Scientist: A tyrosine, with a second one close by, sits between the strands and helices of this site. The target is a CarD-like/TRCF RNAP-interacting domain-containing protein from Lachnospiraceae.

Its sequence is: MFNKGDKIVYPVYGGGIVEDIEKTENGECYYLIKTLFGGLKIKLSTAKAENIGLRKVSSEDEIIETIKQVNSSNIVSSDNWNQRYKENLEKIKTGRLMEVAEVAKNLNSREKRRNLSGVEKKMFTNAKQIIVSEIILSNNIVKEKAEELLANLLFNC

The starting minibinder is: QELPHLPGFSDDQAFLFLLQAELLDDDDDDDDDIIIYNDKGNVVAIYYYKNGKTKVLVPKKKQ

The predicted pose of the binder on its target:
């Protein structure tokens, strides 16, 4: 259960803040979430939020440790484009930082070989934005610094 | 896999809306809507469950 003001990650839209909690006459509770990027507000029930995997932003140390762990791992991906895309979708669906970072690392390696489809380029951009938004909210730093941190830790820049 | 066009949205916004709809499709136990607003408070997308699938409605409103 989240409280007003909590910093959270929404699996597809990335980092945001619980702006309000509404209770209807029927006793149903809803979150109102403002996303960091895109200028969106999302209204969903507390049950739906649990179901989609809404989570609190990780601490600064947890983020760095997780990304370093992903960077040091051997990520195995399918040679088949359709299977690879489905595997990446499932990882993004979890909303977990480790899973999203694995997607970003895999797609970065393929982009260096100029082997990304148009849809994979959009997925790569989305995965990076999810991670960057979490870093911004956790470390309270500007976007450019968060992007630099991600590149240094995951893309070996 | 090609992205369908959603009139009135950029390609990046359309990708995110359809991606969320696809990621919600494997859960048929929860039919609560998800409502997306822009920063002016206008509804720009509604995710709803129908016929075993999550679908996205994009209201078309002038002004």
């Amino acid at each position: 259960m989240f409280n007003k003001g909590d910093k959270i990650v929404y699996p597809v839209y990335g980092g945001g803040i619980v702006e309000d909690i509404e209770k209807t006459e029927n006793g149903e509770c809803y979150y109102l979430i403002k996303t960091l990027f895109g200028g969106l507000k999302i209204k969903l029930s507390t049950a739906k939020a649990e179901n989609i995997g809404l989570r609190k932003v990780s601490s600064e140390d947890e983020i760095i440790e997780t990304i370093k762990q992903v960077n040091s791992s051997n990520i195995v991906s399918s040679d088949n484009w359709n299977q690879r895309y489905k595997e990446n979708l499932e990882k993004i669906k979890t909303g977990r930082l480790m899973e999203v970072a694995e997607v970003a690392k895999n797609l970065n390696s393929r982009e260096k070989r100029r082997n990304l489809s148009g849809v994979e380029k959009k997925m790569f951009t989305n995965a990076k934005q999810i991670i960057v938004s979490e870093i911004i909210l956790s470390n309270n730093i500007v976007k450019e610094k968060a992007e630099e941190l991600l590149a240094n830790l995951l893309f070996n820049c | 896999q090609e992205l369908p066009h959603l009139p009135g949205f950029s390609d990046d916004q359309a990708f995110l809306f359809l991606l969320q709809a696809e990621l919600l499709d494997d859960d048929d136990d929860d039919d609560d809507d998800i409502i997306i607003y822009n920063d002016k408070g206008n509804v720009v997308a509604i995710y709803y469950y129908k016929n075993g699938k999550t679908k996205v409605l994009v209201p078309k409103k002038k002004q």

How do they meet?

Colleague: The binder's helix lies across those target tyrosines, Tyr10 and Tyr13, while its first strand pairs with the target backbone at Lys41 and Lys43. Every structure and binding outcome we discuss is computed, not measured. Each candidate is compared with the parent, the best design so far.

Scientist: What does p.Leu3Arg + p.Glu22Phe do?

Colleague: It is predicted to impair binding. In the parent, loop residue Leu3 rests against target Lys122, and helix residue Glu22 grazes target Leu89. Arginine beside a lysine could be repulsive, but the candidate has no reliable placement, and either substitution could be responsible.

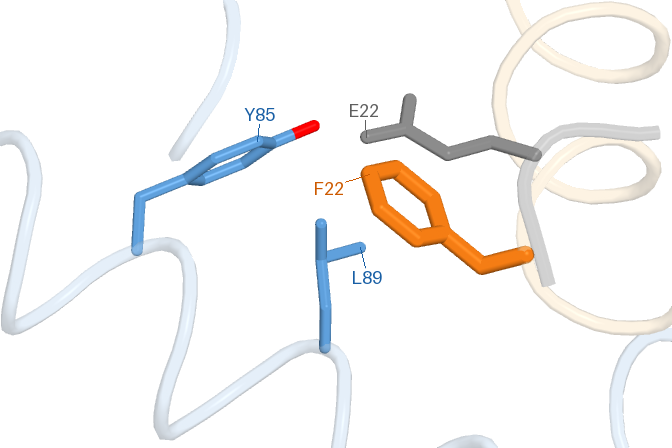
Here p.Glu22Phe is overlaid on the parent's pose, with the old side chain gray, the new one orange, and target Tyr85 and Leu89 blue. The close-ups each come from a single predicted structure, whose polar contacts are dashed; the description keeps to bonds found in a majority of the models.

Scientist: And p.Asp12Trp + p.Leu23Trp?

Colleague: That is a far poorer predicted binder. On the parent's helix, Asp12 forms a salt bridge with target Lys122, and Leu23 leans on target Leu89 and Lys93. The tryptophans may be too bulky, though their contacts cannot be assigned with confidence.

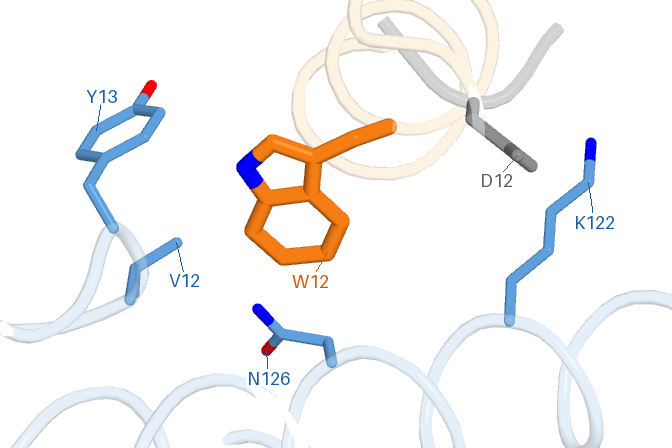
The p.Asp12Trp substitution is shown with target Val12, Tyr13, Lys122 and Asn126.

Scientist: How does p.Asp27Tyr fare?

Colleague: Predicted binding is about the same, so the parent stays. Binder Asp27, in a loop, has no steady partner. Tyrosine reaches target Asn51 and Lys93, and binder Asp26 also meets that lysine. Added contact need not bring a gain.

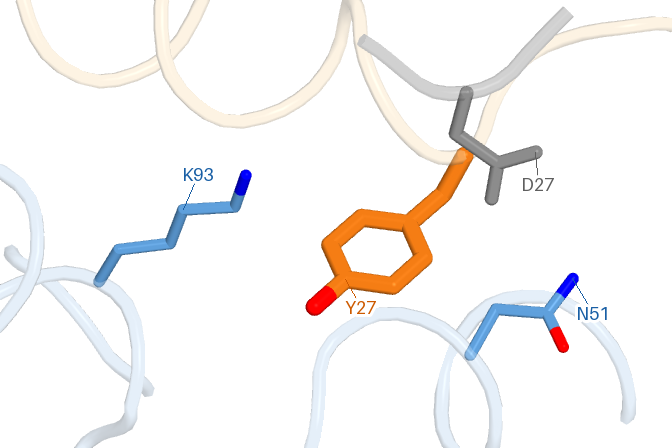
The p.Asp27Tyr substitution appears with target Asn51 and Lys93.

Scientist: What about p.Ile36Leu + p.Asp39Trp?

Colleague: It is far less likely to bind, by the model. The parent's strand sets Ile36 against target Leu40 and Ile42, and Asp39, in the following loop, makes a backbone hydrogen bond with target Gly39. The substitutions may disturb strand pairing, but no dependable complex emerges to show it.

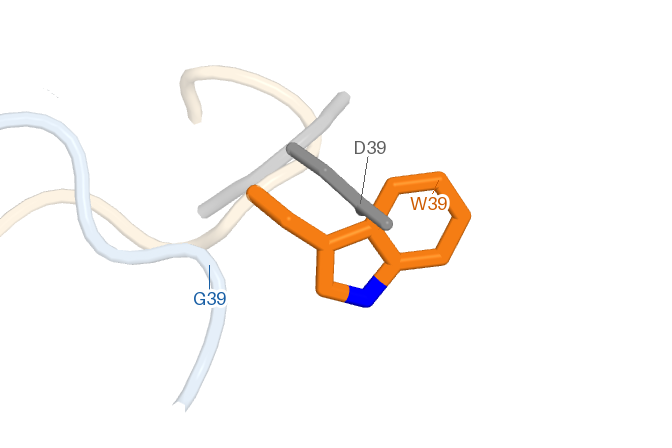
This view shows p.Asp39Trp with target Gly39.

Scientist: And p.Ile34Val?

Colleague: It performs about equally in silico and is not kept. Either side chain on this binder strand meets target Leu44 and Lys48. Elsewhere, binder Leu23 trades target Leu89 for Pro11, Val12 and Ile52, while binder Leu16 and Phe17 lose target Val12 and Tyr13, respectively. These shifts may cancel.

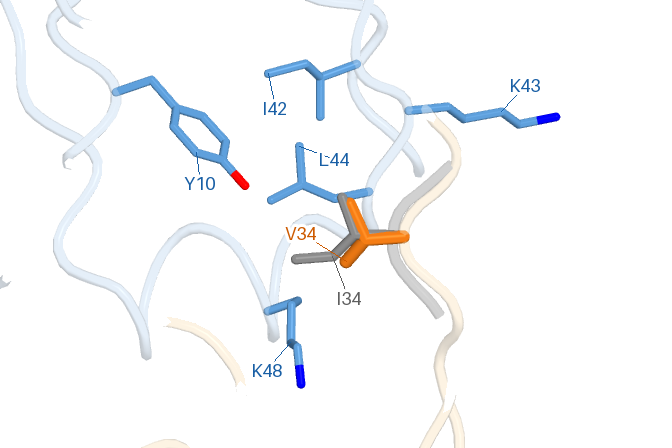
Target Ile42, Leu44 and Lys48 are drawn with p.Ile34Val.

Scientist: What happens with p.Gln20Ile?

Colleague: It is predicted to impair binding greatly. Gln20, on the binder helix, hydrogen-bonds to target Tyr10 and nestles against Tyr10, Val12 and Tyr13. With isoleucine the binder cannot be placed reliably. That side chain cannot hydrogen-bond, and its branch near the backbone may fit poorly.

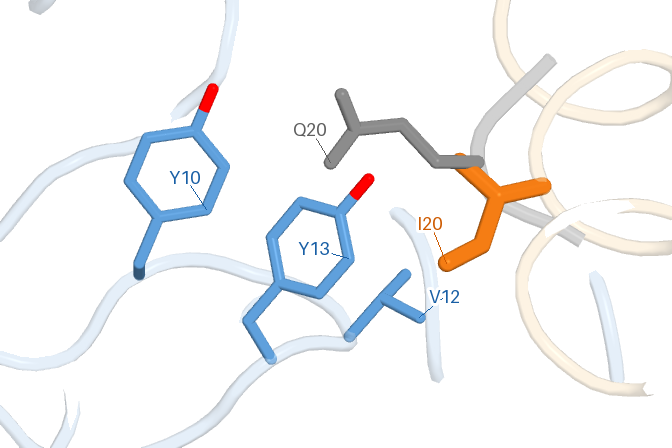
Target Tyr10, Val12 and Tyr13 accompany p.Gln20Ile.

Scientist: How about p.Leu16Ile + p.Leu19Phe?

Colleague: The pair underperforms badly in silico. On the parent's helix, Leu16 touches target Val12, Tyr13 and Asn126, while Leu19 only brushes target Val12, Leu89 and Asn126. The new contacts are uncertain. Both replacements remain hydrophobic, which suggests that shape matters here.

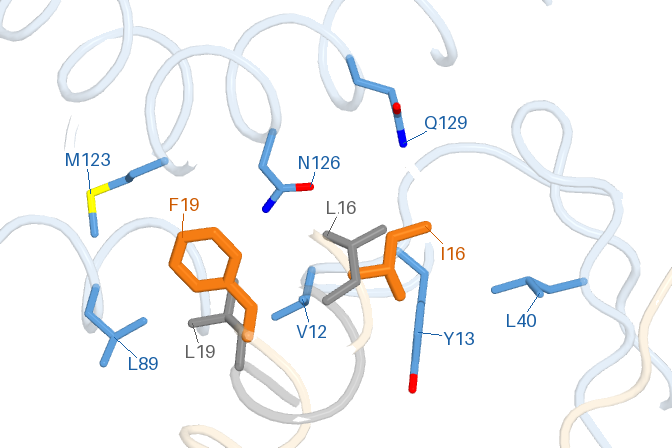
This view shows p.Leu16Ile + p.Leu19Phe with target Val12, Tyr13, Leu89 and Asn126.

Scientist: And p.Gln20Met + p.Asp27His?

Colleague: It is about as likely to bind, by the model, so the parent stands. Binder Met20 loses the hydrogen bond but still lies against target Tyr10, Val12 and Tyr13. Binder His27 gains contact with target Asn51 and Ile52, hydrogen-bonding to the former's backbone. Flexible methionine may be an adequate stand-in, or histidine may offset a loss.

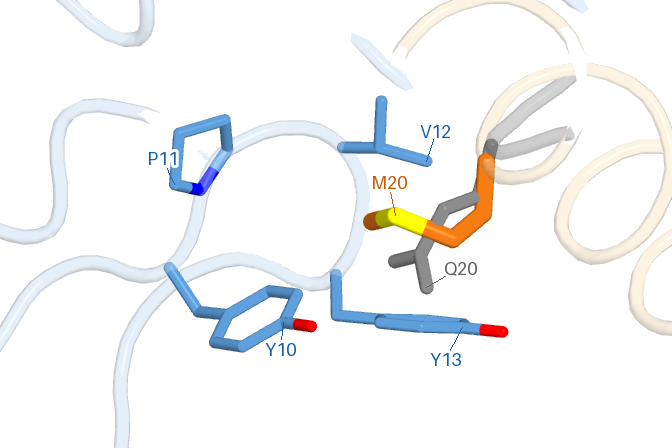
The p.Gln20Met substitution appears with target Tyr10, Pro11, Val12 and Tyr13.

Scientist: What does p.Asp12Met + p.Asp32Ser do?

Colleague: It is predicted to improve binding and becomes the parent. Binder Met12 gives up the salt bridge and instead lies along target Lys122, Thr125 and Asn126. In the binder loop, Ser32 keeps aspartate's hydrogen bond to target Ser45. Methionine may suit the lysine's hydrocarbon stem, or serine may ease repulsion within a very acidic loop; the two effects are not separated.

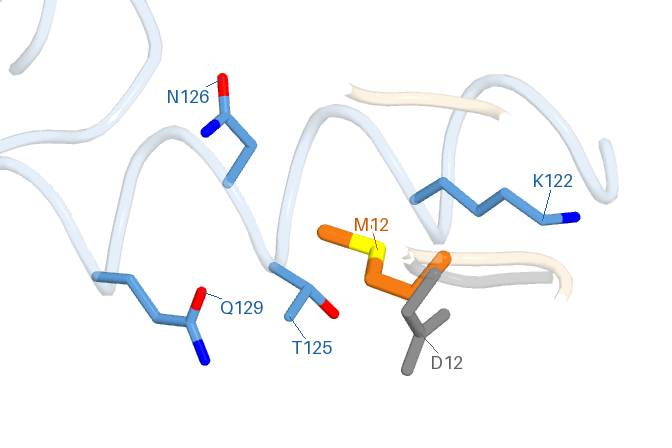
Target Lys122, Thr125, Asn126 and Gln129 are drawn with p.Asp12Met.

Scientist: What about p.Phe15Leu + p.Gln20Phe?

Colleague: It is a much poorer predicted binder, with no trustworthy placement. The parent's helix rests Phe15 on target Lys122 and Met123, where leucine would offer less surface. Phenylalanine at binder position 20 cannot keep the hydrogen bond to target Tyr10 and may crowd the tyrosines.

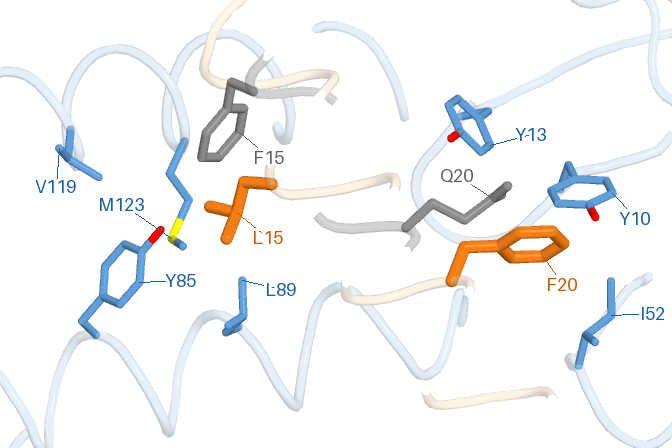
This view shows p.Phe15Leu + p.Gln20Phe with target Tyr10, Tyr13, Val119 and Met123.

Scientist: And p.Leu23Asn + p.Ile35Gln?

Colleague: By the model, binding is far less likely. In this parent, Leu23 contacts target Lys93, and Ile35 pairs its backbone with target Lys43. The new arrangement is unresolved, but asparagine generally favors helices less than leucine does, and glutamine favors strands less than isoleucine.

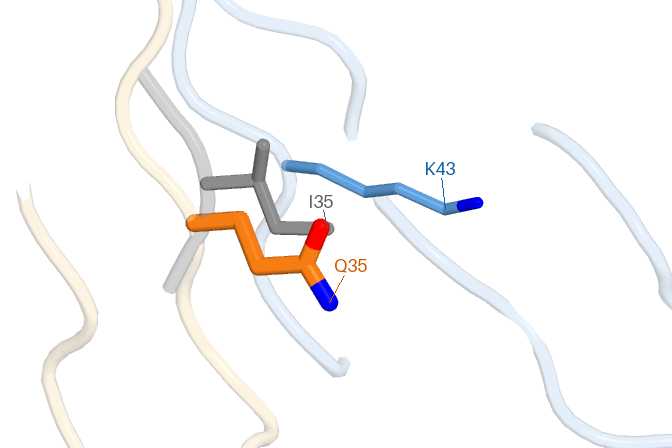
The p.Ile35Gln substitution is shown with target Lys43.

Scientist: How does p.Ile34Val fare on this parent?

Colleague: It outperforms the parent in silico and is carried forward. Valine again keeps target Leu44 and Lys48. Binder Leu23 gains target Tyr10, Pro11 and Val12, while binder Gln20 loses target Val12 and binder Tyr47 loses its hydrogen bond to target Tyr13. The smaller residue may let the helix settle differently. Since it was neutral earlier, its benefit seems to depend on the surrounding sequence.

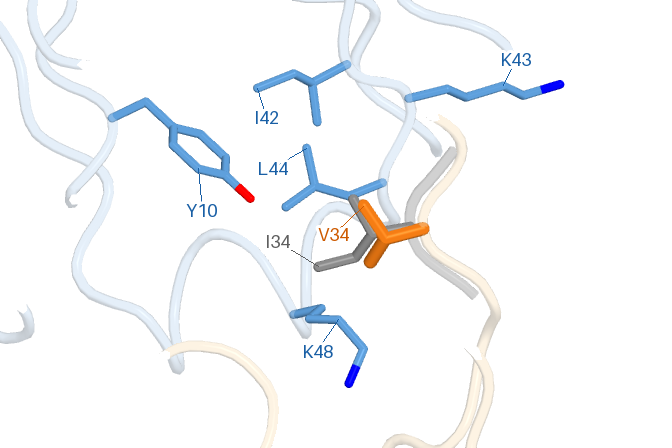
Target Tyr10, Leu44 and Lys48 accompany p.Ile34Val.

Scientist: What happens with p.Gln1Ile + p.Gln20Glu?

Colleague: It is predicted to impair binding severely, and its position on the target is uncertain. The parent's terminal Gln1 has no stable contact, whereas its Gln20 engages target Tyr10 and Tyr13. Partly burying a negative charge there is a plausible cause, though it is not isolated.

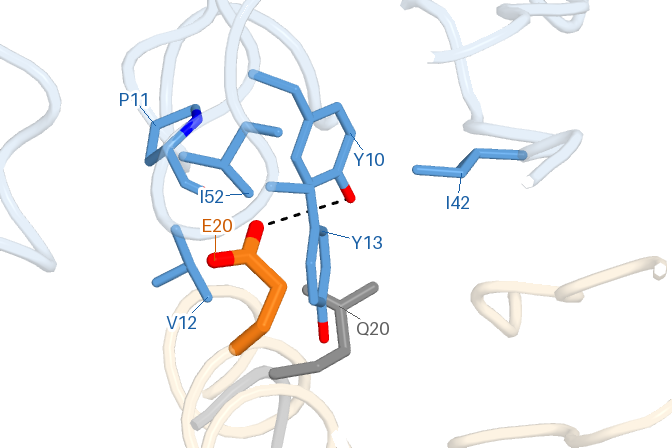
The p.Gln20Glu substitution appears with target Tyr10, Tyr13, Ile42 and Ile52.

Scientist: And p.Leu24Met + p.Ile36Leu?

Colleague: That is a poorer predicted binder. Leu24, on the binder helix, sits against target Lys48, which methionine only skims. Binder Leu36 keeps target Ile42 but exchanges Leu40 for Tyr13, and binder Leu23 loses target Val12. Looser helix contact may explain the decline.

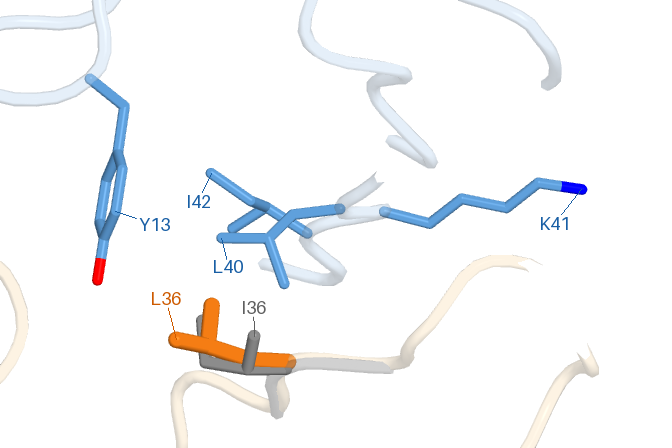
Target Tyr13, Leu40, Lys41 and Ile42 are drawn with p.Ile36Leu.

Scientist: How about p.Glu22Ser?

Colleague: It underperforms by a wide margin in silico. Binder Glu22 lightly touches target Leu89 and Lys93, while serine hydrogen-bonds to that lysine. Despite some new contacts elsewhere, binder Leu23 loses target Tyr10, and binder Asp30 loses hydrogen bonds to target Ser45 and Lys48. Glutamate's charge or greater helix preference may help hold the interface in place.

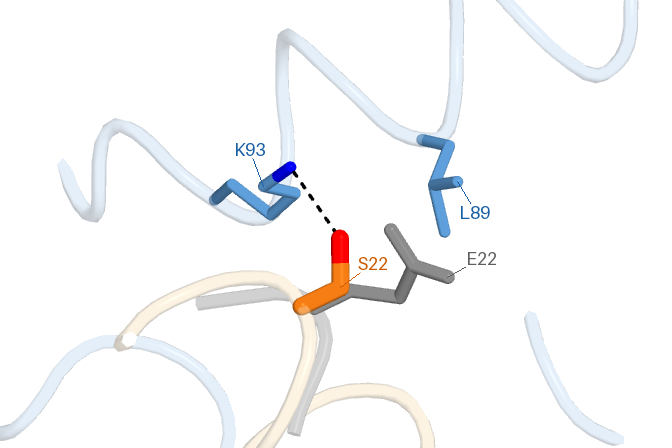
This view shows p.Glu22Ser with target Leu89 and Lys93.

Scientist: What does p.Gln20His + p.Ile36Leu do?

Colleague: It gives a better predicted binder, and both substitutions are kept. Binder His20 preserves glutamine's hydrogen bond to target Tyr10 and its contact with both tyrosines. Binder Leu36 again meets target Tyr13 and Ile42, leaving Leu40. Binder Phe15, Leu19 and Asp27 gain target Val119, Lys93 and Asn51, respectively, while binder Leu23 loses target Tyr10. A compact polar ring may suit the tyrosines, but neither substitution is tested alone.

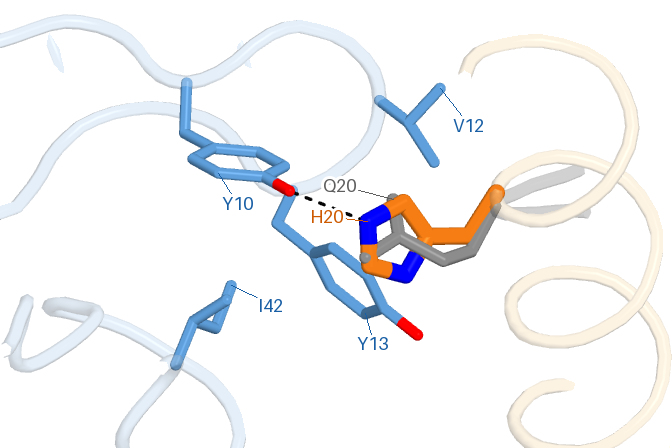
Target Tyr10, Val12, Tyr13 and Ile42 accompany p.Gln20His.

Scientist: And p.Phe15Val + p.Leu24Trp?

Colleague: The model makes it much less likely to bind. The parent's Phe15 spans target Val119, Lys122 and Met123, and its Leu24 meets target Lys48. Valine may be too short, or tryptophan too large; without a credible complex, the cause stays open.

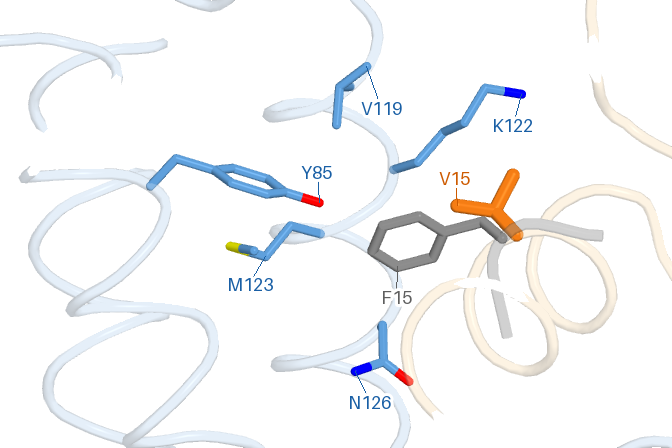
The p.Phe15Val substitution is shown with target Val119, Lys122 and Met123.

Scientist: Which design is best overall?

Colleague: The one carrying p.Asp12Met + p.Gln20His + p.Asp32Ser + p.Ile34Val + p.Ile36Leu. It is a far better predicted binder than the start, with a confidently modelled interface.

Its sequence is: QELPHLPGFSDMQAFLFLLHAELLDDDDDDDSDVILYNDKGNVVAIYYYKNGKTKVLVPKKKQ

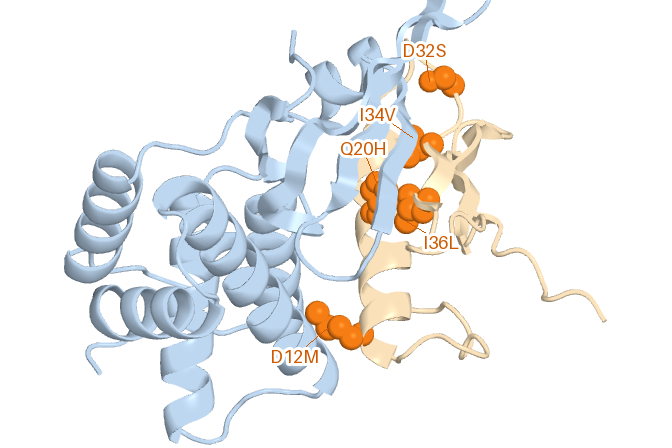
The whole final complex shows the target in pale blue and the binder in pale orange, with side chains that differ from the start as orange spheres.

Scientist: So what does this target want from a binder?

Colleague: The predictions favor a largely hydrophobic helix face. Binder Met12 and Phe15 cover the area around target Lys122, binder Leu16 meets target Tyr13, binder Leu19 and Leu23 bridge target Val12 and Lys93, and binder Leu24 meets target Lys48. Within that face, position 20 does best with an uncharged hydrogen-bonding partner for target Tyr10, histidine or glutamine, although methionine appears tolerable.

They also favor a strand that pairs with the backbone of target Lys41 and Lys43, carrying modest aliphatic side chains at binder positions 34 and 36. A polar binder loop, with Asp27, Asp30 and Ser32, serves target Asn51, Lys48 and Ser45.

The predictions argue against isoleucine at binder position 20 and serine at 22, each very costly alone. With less certainty, because the substitutions come in pairs, they also disfavor glutamate or phenylalanine at 20, shrinking Phe15, replacing the helix's contact leucines, and putting tryptophan into the interface.